# Fitting a minibinder to the helical face of a MarR regulator

How can a small protein grip a surface whose hydrophobic side chains are mostly short and whose polar neighbours prefer water? That was the problem posed by this target, a MarR family winged helix-turn-helix transcriptional regulator from an unclassified Streptomyces. The site mixed alanine, proline, leucine and valine with histidine, glutamate and several arginines, and an 84-residue minibinder faced it with its third and fourth helices.

The target sequence: MAANVAGEDRLENQWRDILSVHARTMCEIDRALHPHGLGASDFEVLDVLVSSELAHEGEHCRVQNIADRVHLSQSALSRLIGRLEKDGLVERTGCLEDRRGVWVALTRKGRDLHTEVRPLQRAVLTRMLNAQVRSS

The starting binder: QDDPLDFLFSFMSEEERREFQRLIEHSEFSEYVRQHAAAMLRKYEDIENRKDLSEEEKEEELEELKRIMKRTLAFFLDIMKEFQ

A model of the two together, with the target as the first chain:
């Protein structure tokens, strides 16, 4: 009765804490990357593309596979890819007959920028996630 | 030029350099600082070696790089002070 209500409040509070850490972390990444012309979600897409290349999953990555890894809607990802392509950081590499078969690859400019900013993004992750563990 | 940290230090006052060196020696963020420094040094060398740019265009690119590096150094300083 009272214990059941208290347990539900703790679960909701745990959920809200997760949302808070995520939102603050993304905000801090945005701030850290802004001088380099990138947002936090922009970096996530670049990072997935670099990871895919290093894992030898092919030189190209399907938009759907990117969407699954970065947890963005298809429409949000499409806008992001368009911006990254306009900035010369990625390129579309082909139009497959599959209507979902849009493929994306990093340009050299995109790889270089990722190399420049990855340490900043990882430093924010370390600060934000380590602080959460220590304070709990 | 050989050590990417020496490149970063060239943009600091002597006081800032000593503070940064003290913090980085014991910081869990030292690897990230070194990785960023290496990327910035490579970018600096690429700009210097650009044959399609005039000297004035190179100066503009290098001034932009300096601005970015100063903001990034401030970011790393704040993080390392927080976690020392």
């Amino acid at each position: 009765m009272a214990a059941n209500v208290a347990g539900e409040d703790r679960l909701e509070n745990q959920w809200r804490d997760i949302l808070s850490v995520h939102a603050r972390t993304m905000c801090e990444i945005d701030r850290a990357l802004h001088p380099h012309g990138l947002g936090a979600s922009d970096f996530e897409v670049l990072d997935v593309l670099v990871s895919s290349e290093l894992a030898h999953e092919g030189e190209h990555c399907r938009v759907q596979n990117i969407a699954d890894r970065v947890h963005l809607s298809q429409s949000a990802l499409s806008r992001l890819i368009g911006r990254l392509e306009k900035d010369g950081l990625v390129e579309r590499t082909g139009c497959l007959e599959d209507r979902r078969g849009v493929w994306v690859a990093l340009t050299r400019k995109g790889r270089d920028l990722h190399t420049e900013v990855r340490p900043l993004q990882r430093a924010v992750l370390t600060r934000m996630l380590n602080a959460q563990v220590r304070s709990s | 030029q050989d050590d990417p940290l020496d490149f970063l230090f060239s943009f600091m006052s002597e006081e800032e350099r000593r503070e940064f060196q003290r913090l980085i020696e014991h910081s869990e963020f030292s690897e990230y600082v070194r990785q960023h420094a290496a990327a910035m040094l490579r970018k600096y060398e690429d700009i210097e070696n650009r044959k399609d740019l005039s000297e004035e265009e190179k100066e503009e690119e290098l001034e932009e790089l300096k601005r970015i590096m100063k903001r990034t150094l401030a970011f790393f300083l704040d993080i390392m002070k927080e976690f020392q």

Every structure and every effect on binding came from computational prediction, and none was measured. Each step mutated the best design so far, the incumbent, and was compared with it.

## 1. Position 36

We began with tyrosine in place of the binder's His36, on helix 3, which had touched target Pro119 and hydrogen-bonded to the backbone of target Glu116. This variant was predicted to bind better and became the incumbent.

Tyr36 packed against the target's Leu120 and the target's own His36, hydrogen-bonding to the latter, as binder Thr72 now did too. The longer side chain probably helped by combining hydrophobic cover with a well-placed polar tip.

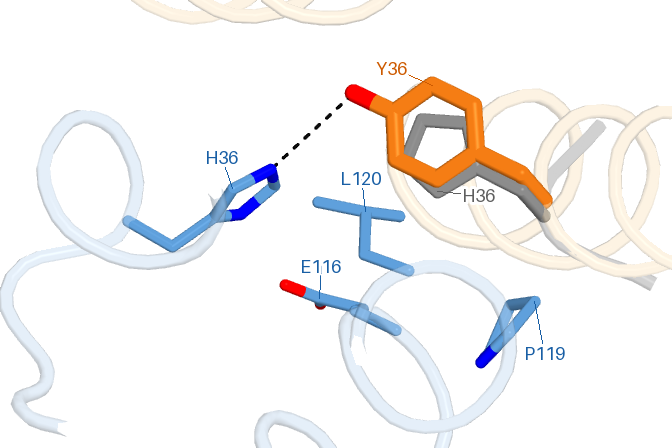
Tyrosine in place of binder His36, with the old side chain gray, the new one orange, and target His36, Glu116, Pro119 and Leu120 blue. In every panel, a dashed line is a polar contact in that particular model; the text counts only contacts that most of the models share.

## 2. Positions 32, 39 and 82

Next came tryptophan in place of Tyr32, proline in place of Ala39 and tryptophan in place of Glu82. Tyr32 had covered target Pro119, Arg122 and Ala123 and hydrogen-bonded to Thr126; Ala39 had touched target Glu116, and Glu82 had paired with target Arg127. Relative to the incumbent, predicted binding deteriorated sharply.

Trp32 and Pro39 kept their predecessors' contacts. Trp82 traded the salt bridge for packing on target Arg127 and Ala131, and Tyr36 lost its hydrogen bond. Proline may have distorted helix 3, though no single mutation could be blamed.

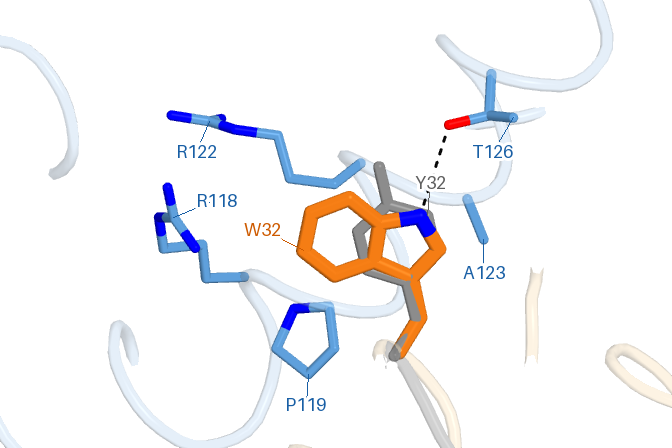
Tryptophan in place of Tyr32, near target Pro119, Arg122, Ala123 and Thr126.

## 3. Position 32

Arginine in place of Tyr32 replaced the ring lying across target Pro119, Arg122 and Ala123. At a glance, this seemed to hurt modelled binding badly.

Arg32 lost target Ala123 and the hydrogen bond to Thr126, and brought its positive charge close to target Arg118. Repulsion and poorer packing were the likely costs.

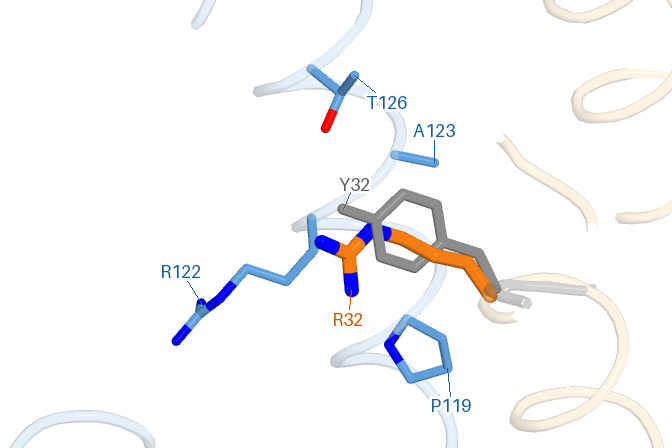
Arginine in place of Tyr32, with target Pro119, Arg122, Ala123 and Thr126.

## 4. Positions 32, 36 and 72

This step put leucine in place of Tyr32, glycine in place of Tyr36 and asparagine in place of Thr72. The first had hydrogen-bonded to target Thr126, the others to target His36. Carrying all three, the binder was expected to be far weaker than the incumbent.

No reliable pose emerged. Removing two interface rings together plausibly stripped away too much packing.

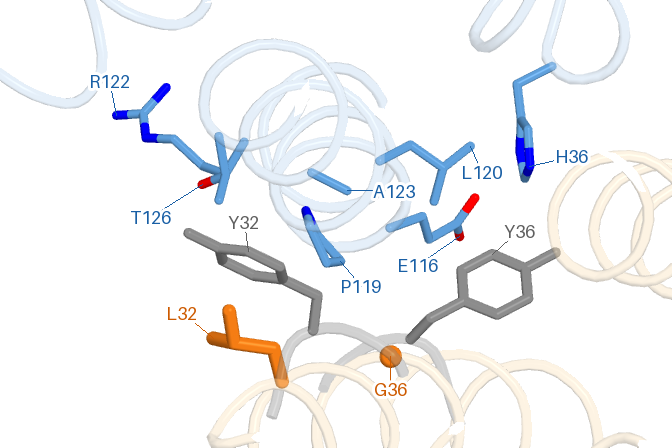
Leucine in place of Tyr32 and glycine in place of Tyr36, overlaid on the incumbent's pose near target His36, Pro119, Leu120 and Thr126.

## 5. Position 83

Glycine in place of Phe83 removed a ring near the binder's C-terminus that had rested on target Arg127, Asn130 and Arg134. The binder bearing it was predicted to stick about as well as the incumbent, which stayed.

Gly83 made no lasting contact. A ring on flexible polar side chains at the rim apparently contributed little.

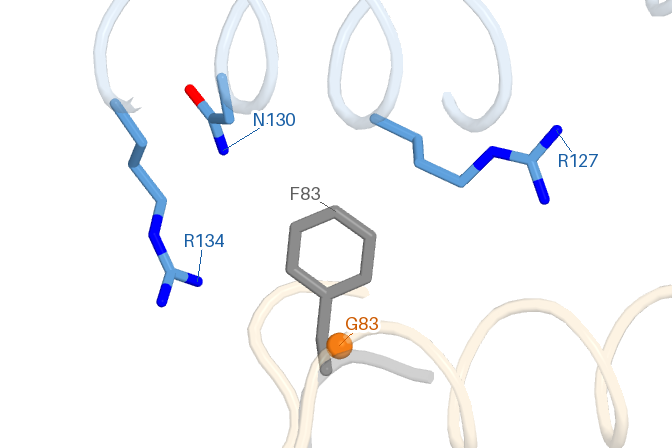
Glycine in place of Phe83, beside target Arg127, Asn130 and Arg134.

## 6. Position 39

Tyrosine in place of Ala39 enlarged a helix 3 residue that had packed against target Glu116. In the model, this appeared severely detrimental to binding.

The binder could not be placed with confidence. The helices probably approached too closely here to admit a ring.

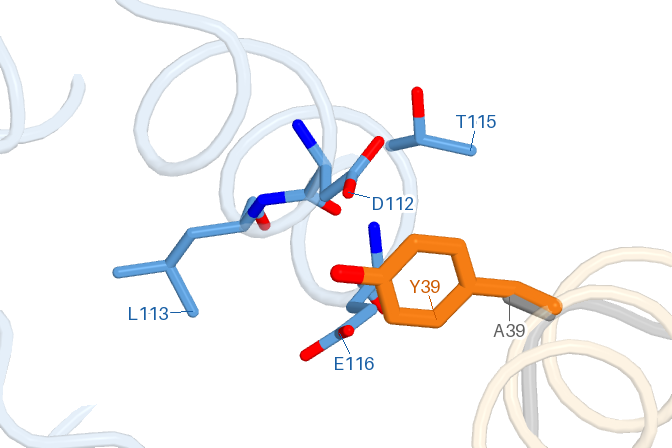
Tyrosine in place of Ala39, overlaid on the incumbent's pose near target Asp112, Leu113, Thr115 and Glu116.

## 7. Positions 43, 45 and 72

Here we had arginine in place of Lys43, lysine in place of Glu45 and serine in place of Thr72. Lys43 had formed a salt bridge with target Glu116, Glu45 had no steady partner, and Thr72 had touched target Leu120 and His36. The upshot was better predicted binding, and all three mutations were carried forward.

Arg43 kept the salt bridge, Lys45 stayed off the target, and Ser72 kept Leu120 while giving up its hydrogen bond. Tyr36 gained packing on target Pro119. The interface may have settled more snugly, but no mutation could be credited individually.

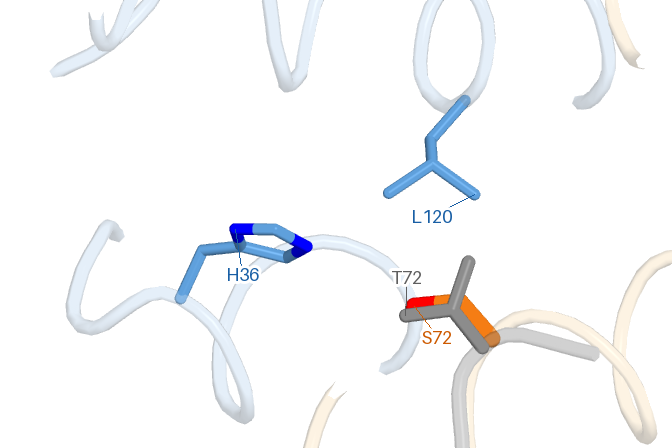
Serine in place of Thr72, with target His36 and Leu120.

## 8. Position 28

Alanine in place of Glu28 shortened a loop residue that had hydrogen-bonded to target Asn130. Computed binding remained essentially unchanged, and the incumbent stood.

Ala28 only grazed target Val133, which Phe83 now also reached. A hydrogen bond at the edge, competing with water, was probably worth little.

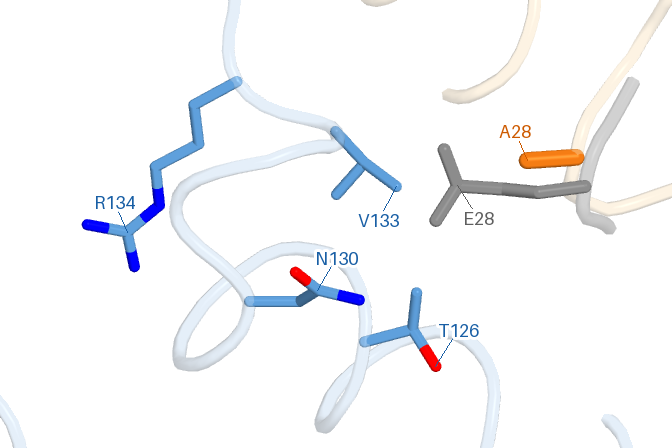
Alanine in place of Glu28, near target Thr126, Asn130, Val133 and Arg134.

## 9. Position 71

Alanine in place of Arg71 trimmed a helix 4 side chain that had lain against target Pro35. This seemed to damage predicted binding greatly.

No trustworthy pose was found. Arginine's long hydrocarbon stem may have supplied packing beyond alanine's reach, although one contact hardly explained so large an effect.

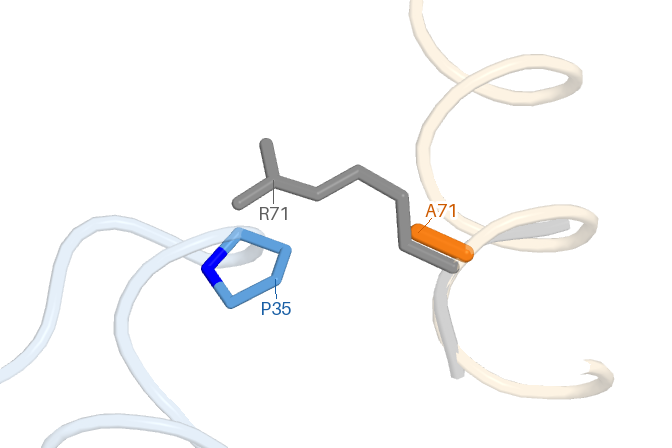
Alanine in place of Arg71, overlaid on the incumbent's pose beside target Pro35.

## 10. Position 75

Glutamine in place of Phe75 changed the helix 4 residue seated among target Ala32, Leu120, Ala123 and Val124. With it, the binder was predicted to be much weaker than the incumbent.

Gln75 hydrogen-bonded to target His36 and the Ala32 backbone, but retained packing only on Leu120, which Tyr36 no longer touched. New hydrogen bonds apparently could not repay the loss of a ring from this hydrophobic patch.

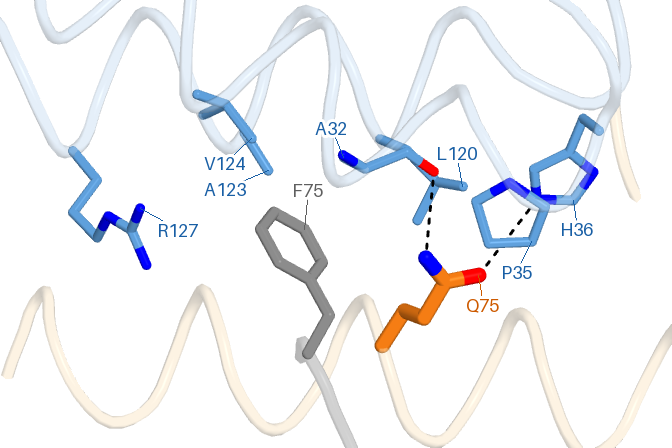
Glutamine in place of Phe75, among target Ala32, His36, Leu120, Ala123 and Val124.

## 11. Positions 11, 29 and 49

We then saw tyrosine in place of Phe11, tyrosine in place of Phe29 and alanine in place of Asn49. Only Phe29 had touched the target, at Ala123, Thr126 and Arg127. This binder was expected to hold on about as well as the incumbent and was not adopted.

Tyr29 preserved those contacts, presumably because the ring survived, and the other two remained outside the interface.

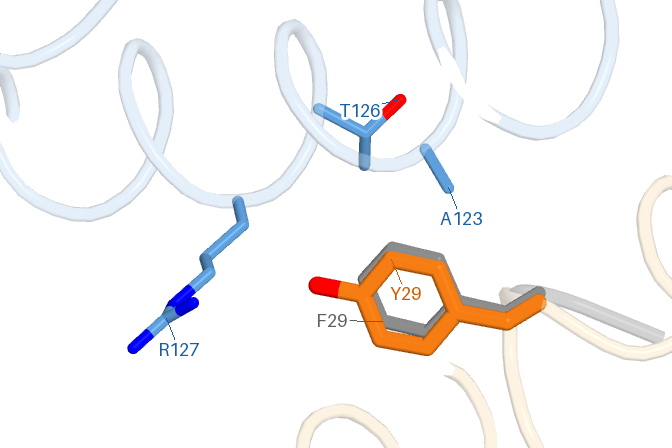
Tyrosine in place of Phe29, against target Ala123, Thr126 and Arg127.

## 12. Positions 43, 71 and 72

Glutamine in place of Arg43, tyrosine in place of Arg71 and methionine in place of Ser72 altered the residues contacting target Glu116, Pro35 and Leu120, respectively. Together they appeared highly detrimental to predicted binding.

The model gave no dependable pose. The lost charge pair or crowding along helix 4 could each have contributed.

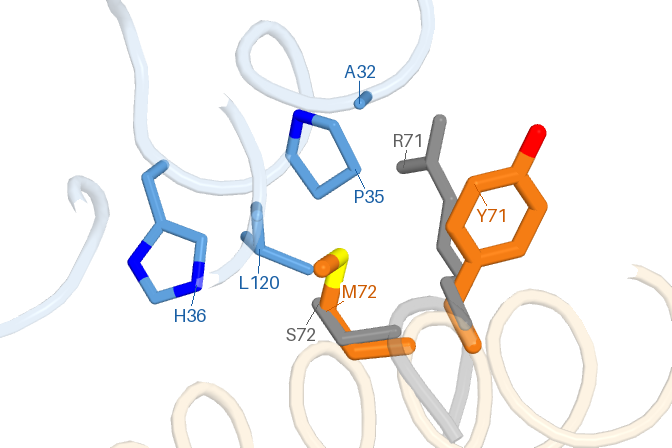
Tyrosine in place of Arg71 and methionine in place of Ser72, overlaid on the incumbent's pose near target Ala32, Pro35, His36 and Leu120.

## 13. Position 79

Leucine in place of Ile79 reshaped a helix 4 side chain that had packed on target Ala123 and Arg127. The prediction here was about equal binding, so isoleucine stayed.

Leu79 kept both contacts, although Phe75 slipped off target Ala123. Hydrophobic bulk seemed to matter more than branching.

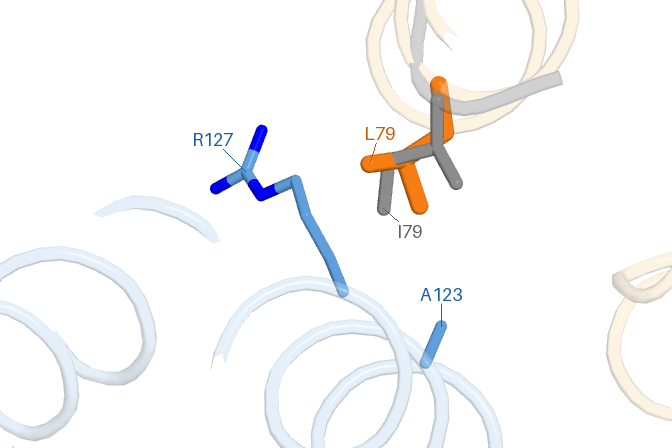
Leucine in place of Ile79, with target Ala123 and Arg127.

## 14. Position 29

Tyrosine in place of Phe29 returned alone, changing the ring on target Ala123, Thr126 and Arg127. Against the incumbent, modelled binding held level, and phenylalanine was retained.

Tyr29 kept Ala123 and Thr126 but lost Arg127. Its hydroxyl found no hydrogen bond on the target and apparently added nothing.

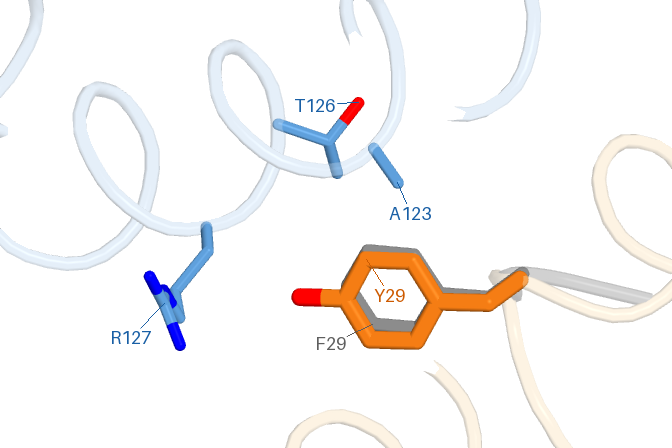
Tyrosine in place of Phe29, beside target Ala123, Thr126 and Arg127.

## 15. Positions 43, 68 and 82

This step brought threonine in place of Arg43, lysine in place of Ile68 and tyrosine in place of Glu82. Arg43 and Glu82 had formed salt bridges with target Glu116 and Arg127, while Ile68 had covered target Pro35 and His36. The combination seemed to hurt computed binding severely.

Thr43 managed a hydrogen bond to Glu116, Lys68 kept isoleucine's contacts, and Tyr82 had no steady partner. Losing both salt bridges was one plausible cause, and placing a charge against Pro35 was another.

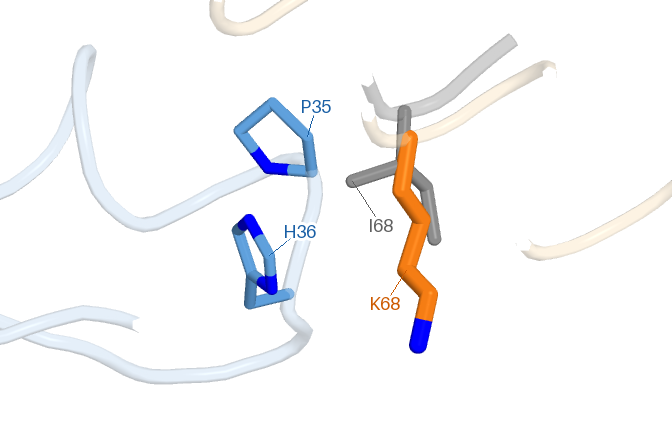
Lysine in place of Ile68, with target Pro35 and His36.

## 16. Position 74

Valine in place of Ala74 enlarged a helix 4 residue with no steady target contact. Carrying it, the binder was predicted to be about as strong as the incumbent, which remained.

Val74 also stayed clear of the target, which likely explained the indifference.

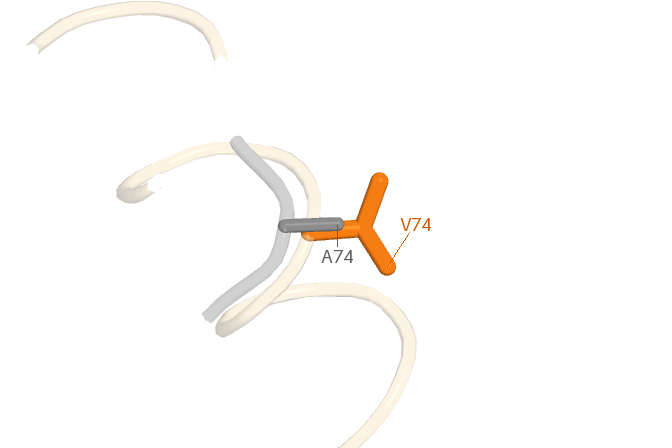
Valine in place of Ala74, with no target residue close enough to be drawn.

## 17. Position 36

Phenylalanine in place of Tyr36 removed the hydroxyl bonded to target His36, from a ring that packed on that histidine, Pro119 and Leu120. This binder was predicted to stick far less well than the incumbent.

Phe36 kept the packing but lost the hydrogen bond. Nearby, Met40 lost target His36, Ile68 lost target Pro35, and Phe75 lost target Ala123. That hydroxyl probably helped hold both helices in register.

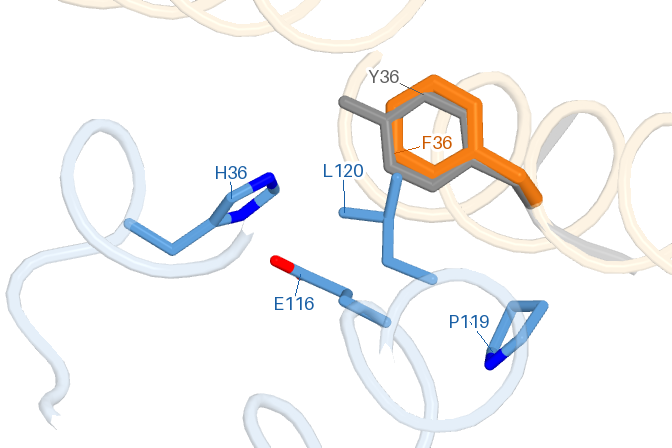
Phenylalanine in place of Tyr36, with target His36, Glu116, Pro119 and Leu120.

## 18. Position 71

Tryptophan in place of Arg71 exchanged the flexible side chain on target Pro35 for a rigid one. It appeared strongly detrimental to modelled binding.

No convincing pose resulted. Since alanine had also fared poorly, the position seemed to need reach and flexibility together.

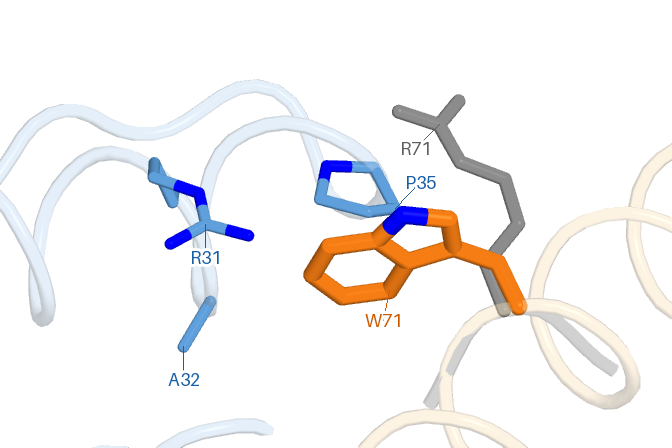
Tryptophan in place of Arg71, overlaid on the incumbent's pose near target Arg31, Ala32 and Pro35.

## 19. Positions 65, 71 and 72

Here came valine in place of Leu65, alanine in place of Arg71 and histidine in place of Ser72. Leu65 had no steady target contact, while the others had touched target Pro35 and Leu120, respectively. The verdict was weaker predicted binding, and the incumbent stood.

Val65 stayed off the target, Ala71 merely brushed Pro35, and Tyr36 lost target His36. His72 packed on target Pro35 and Leu120 and hydrogen-bonded to the Ala32 backbone. It may have partly replaced the arginine, since the setback was milder than with Ala71 alone, though this was never isolated.

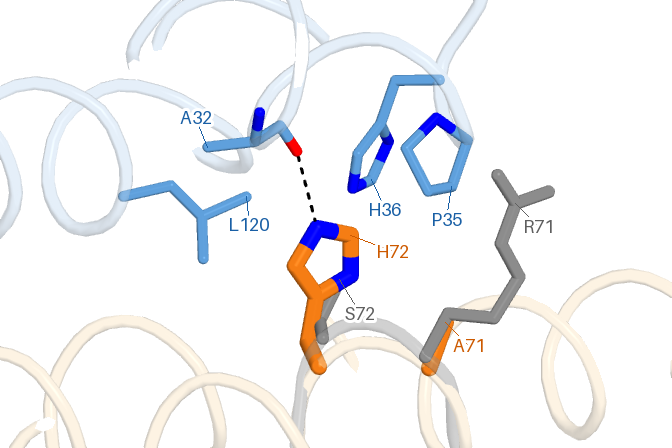
Histidine in place of Ser72 and alanine in place of Arg71, near target Ala32, Pro35, His36 and Leu120.

## What this target wanted

The best design came from step 7, carrying Tyr36, Arg43, Lys45 and Ser72. Its interface was modelled with confidence, and it was predicted to bind better than the starting design.

Its sequence: QDDPLDFLFSFMSEEERREFQRLIEHSEFSEYVRQYAAAMLRRYKDIENRKDLSEEEKEEELEELKRIMKRSLAFFLDIMKEFQ

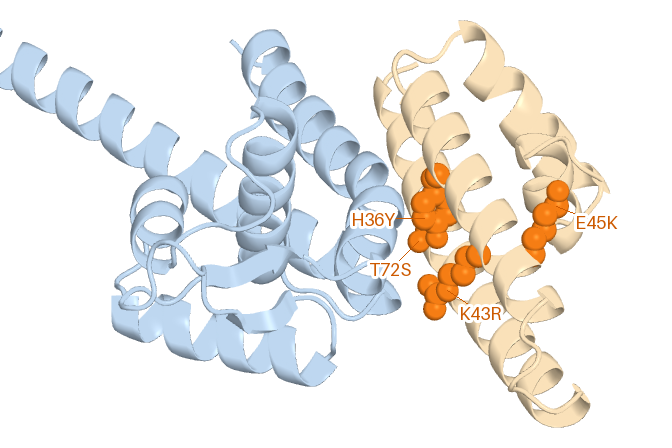
The final complex, with the target pale blue, the binder pale orange and side chains differing from the start shown as orange spheres.

The predictions favored three aromatic anchors on the binder: Phe75 on the target's Ala32, Leu120, Ala123 and Val124 patch, Tyr32 across target Pro119 and Ala123 with a hydrogen bond to Thr126, and Tyr36 with its hydroxyl on target His36. Around them, they favored a long, flexible Arg71 against target Pro35 and a small residue at 39. Evidence for a small residue at 72, a hydrophobe at 68, and salt bridges from Arg43 and Glu82 to target Glu116 and Arg127 came only from combined mutations.

Binder positions 29 and 79 accepted similar side chains, while 28, 74 and 83 tolerated the changes tried. The predictions argued against a positive charge near target Arg118, a polar residue at 75, a ring at 39, a short or bulky aromatic replacement at 71, and losing the hydroxyl at 36.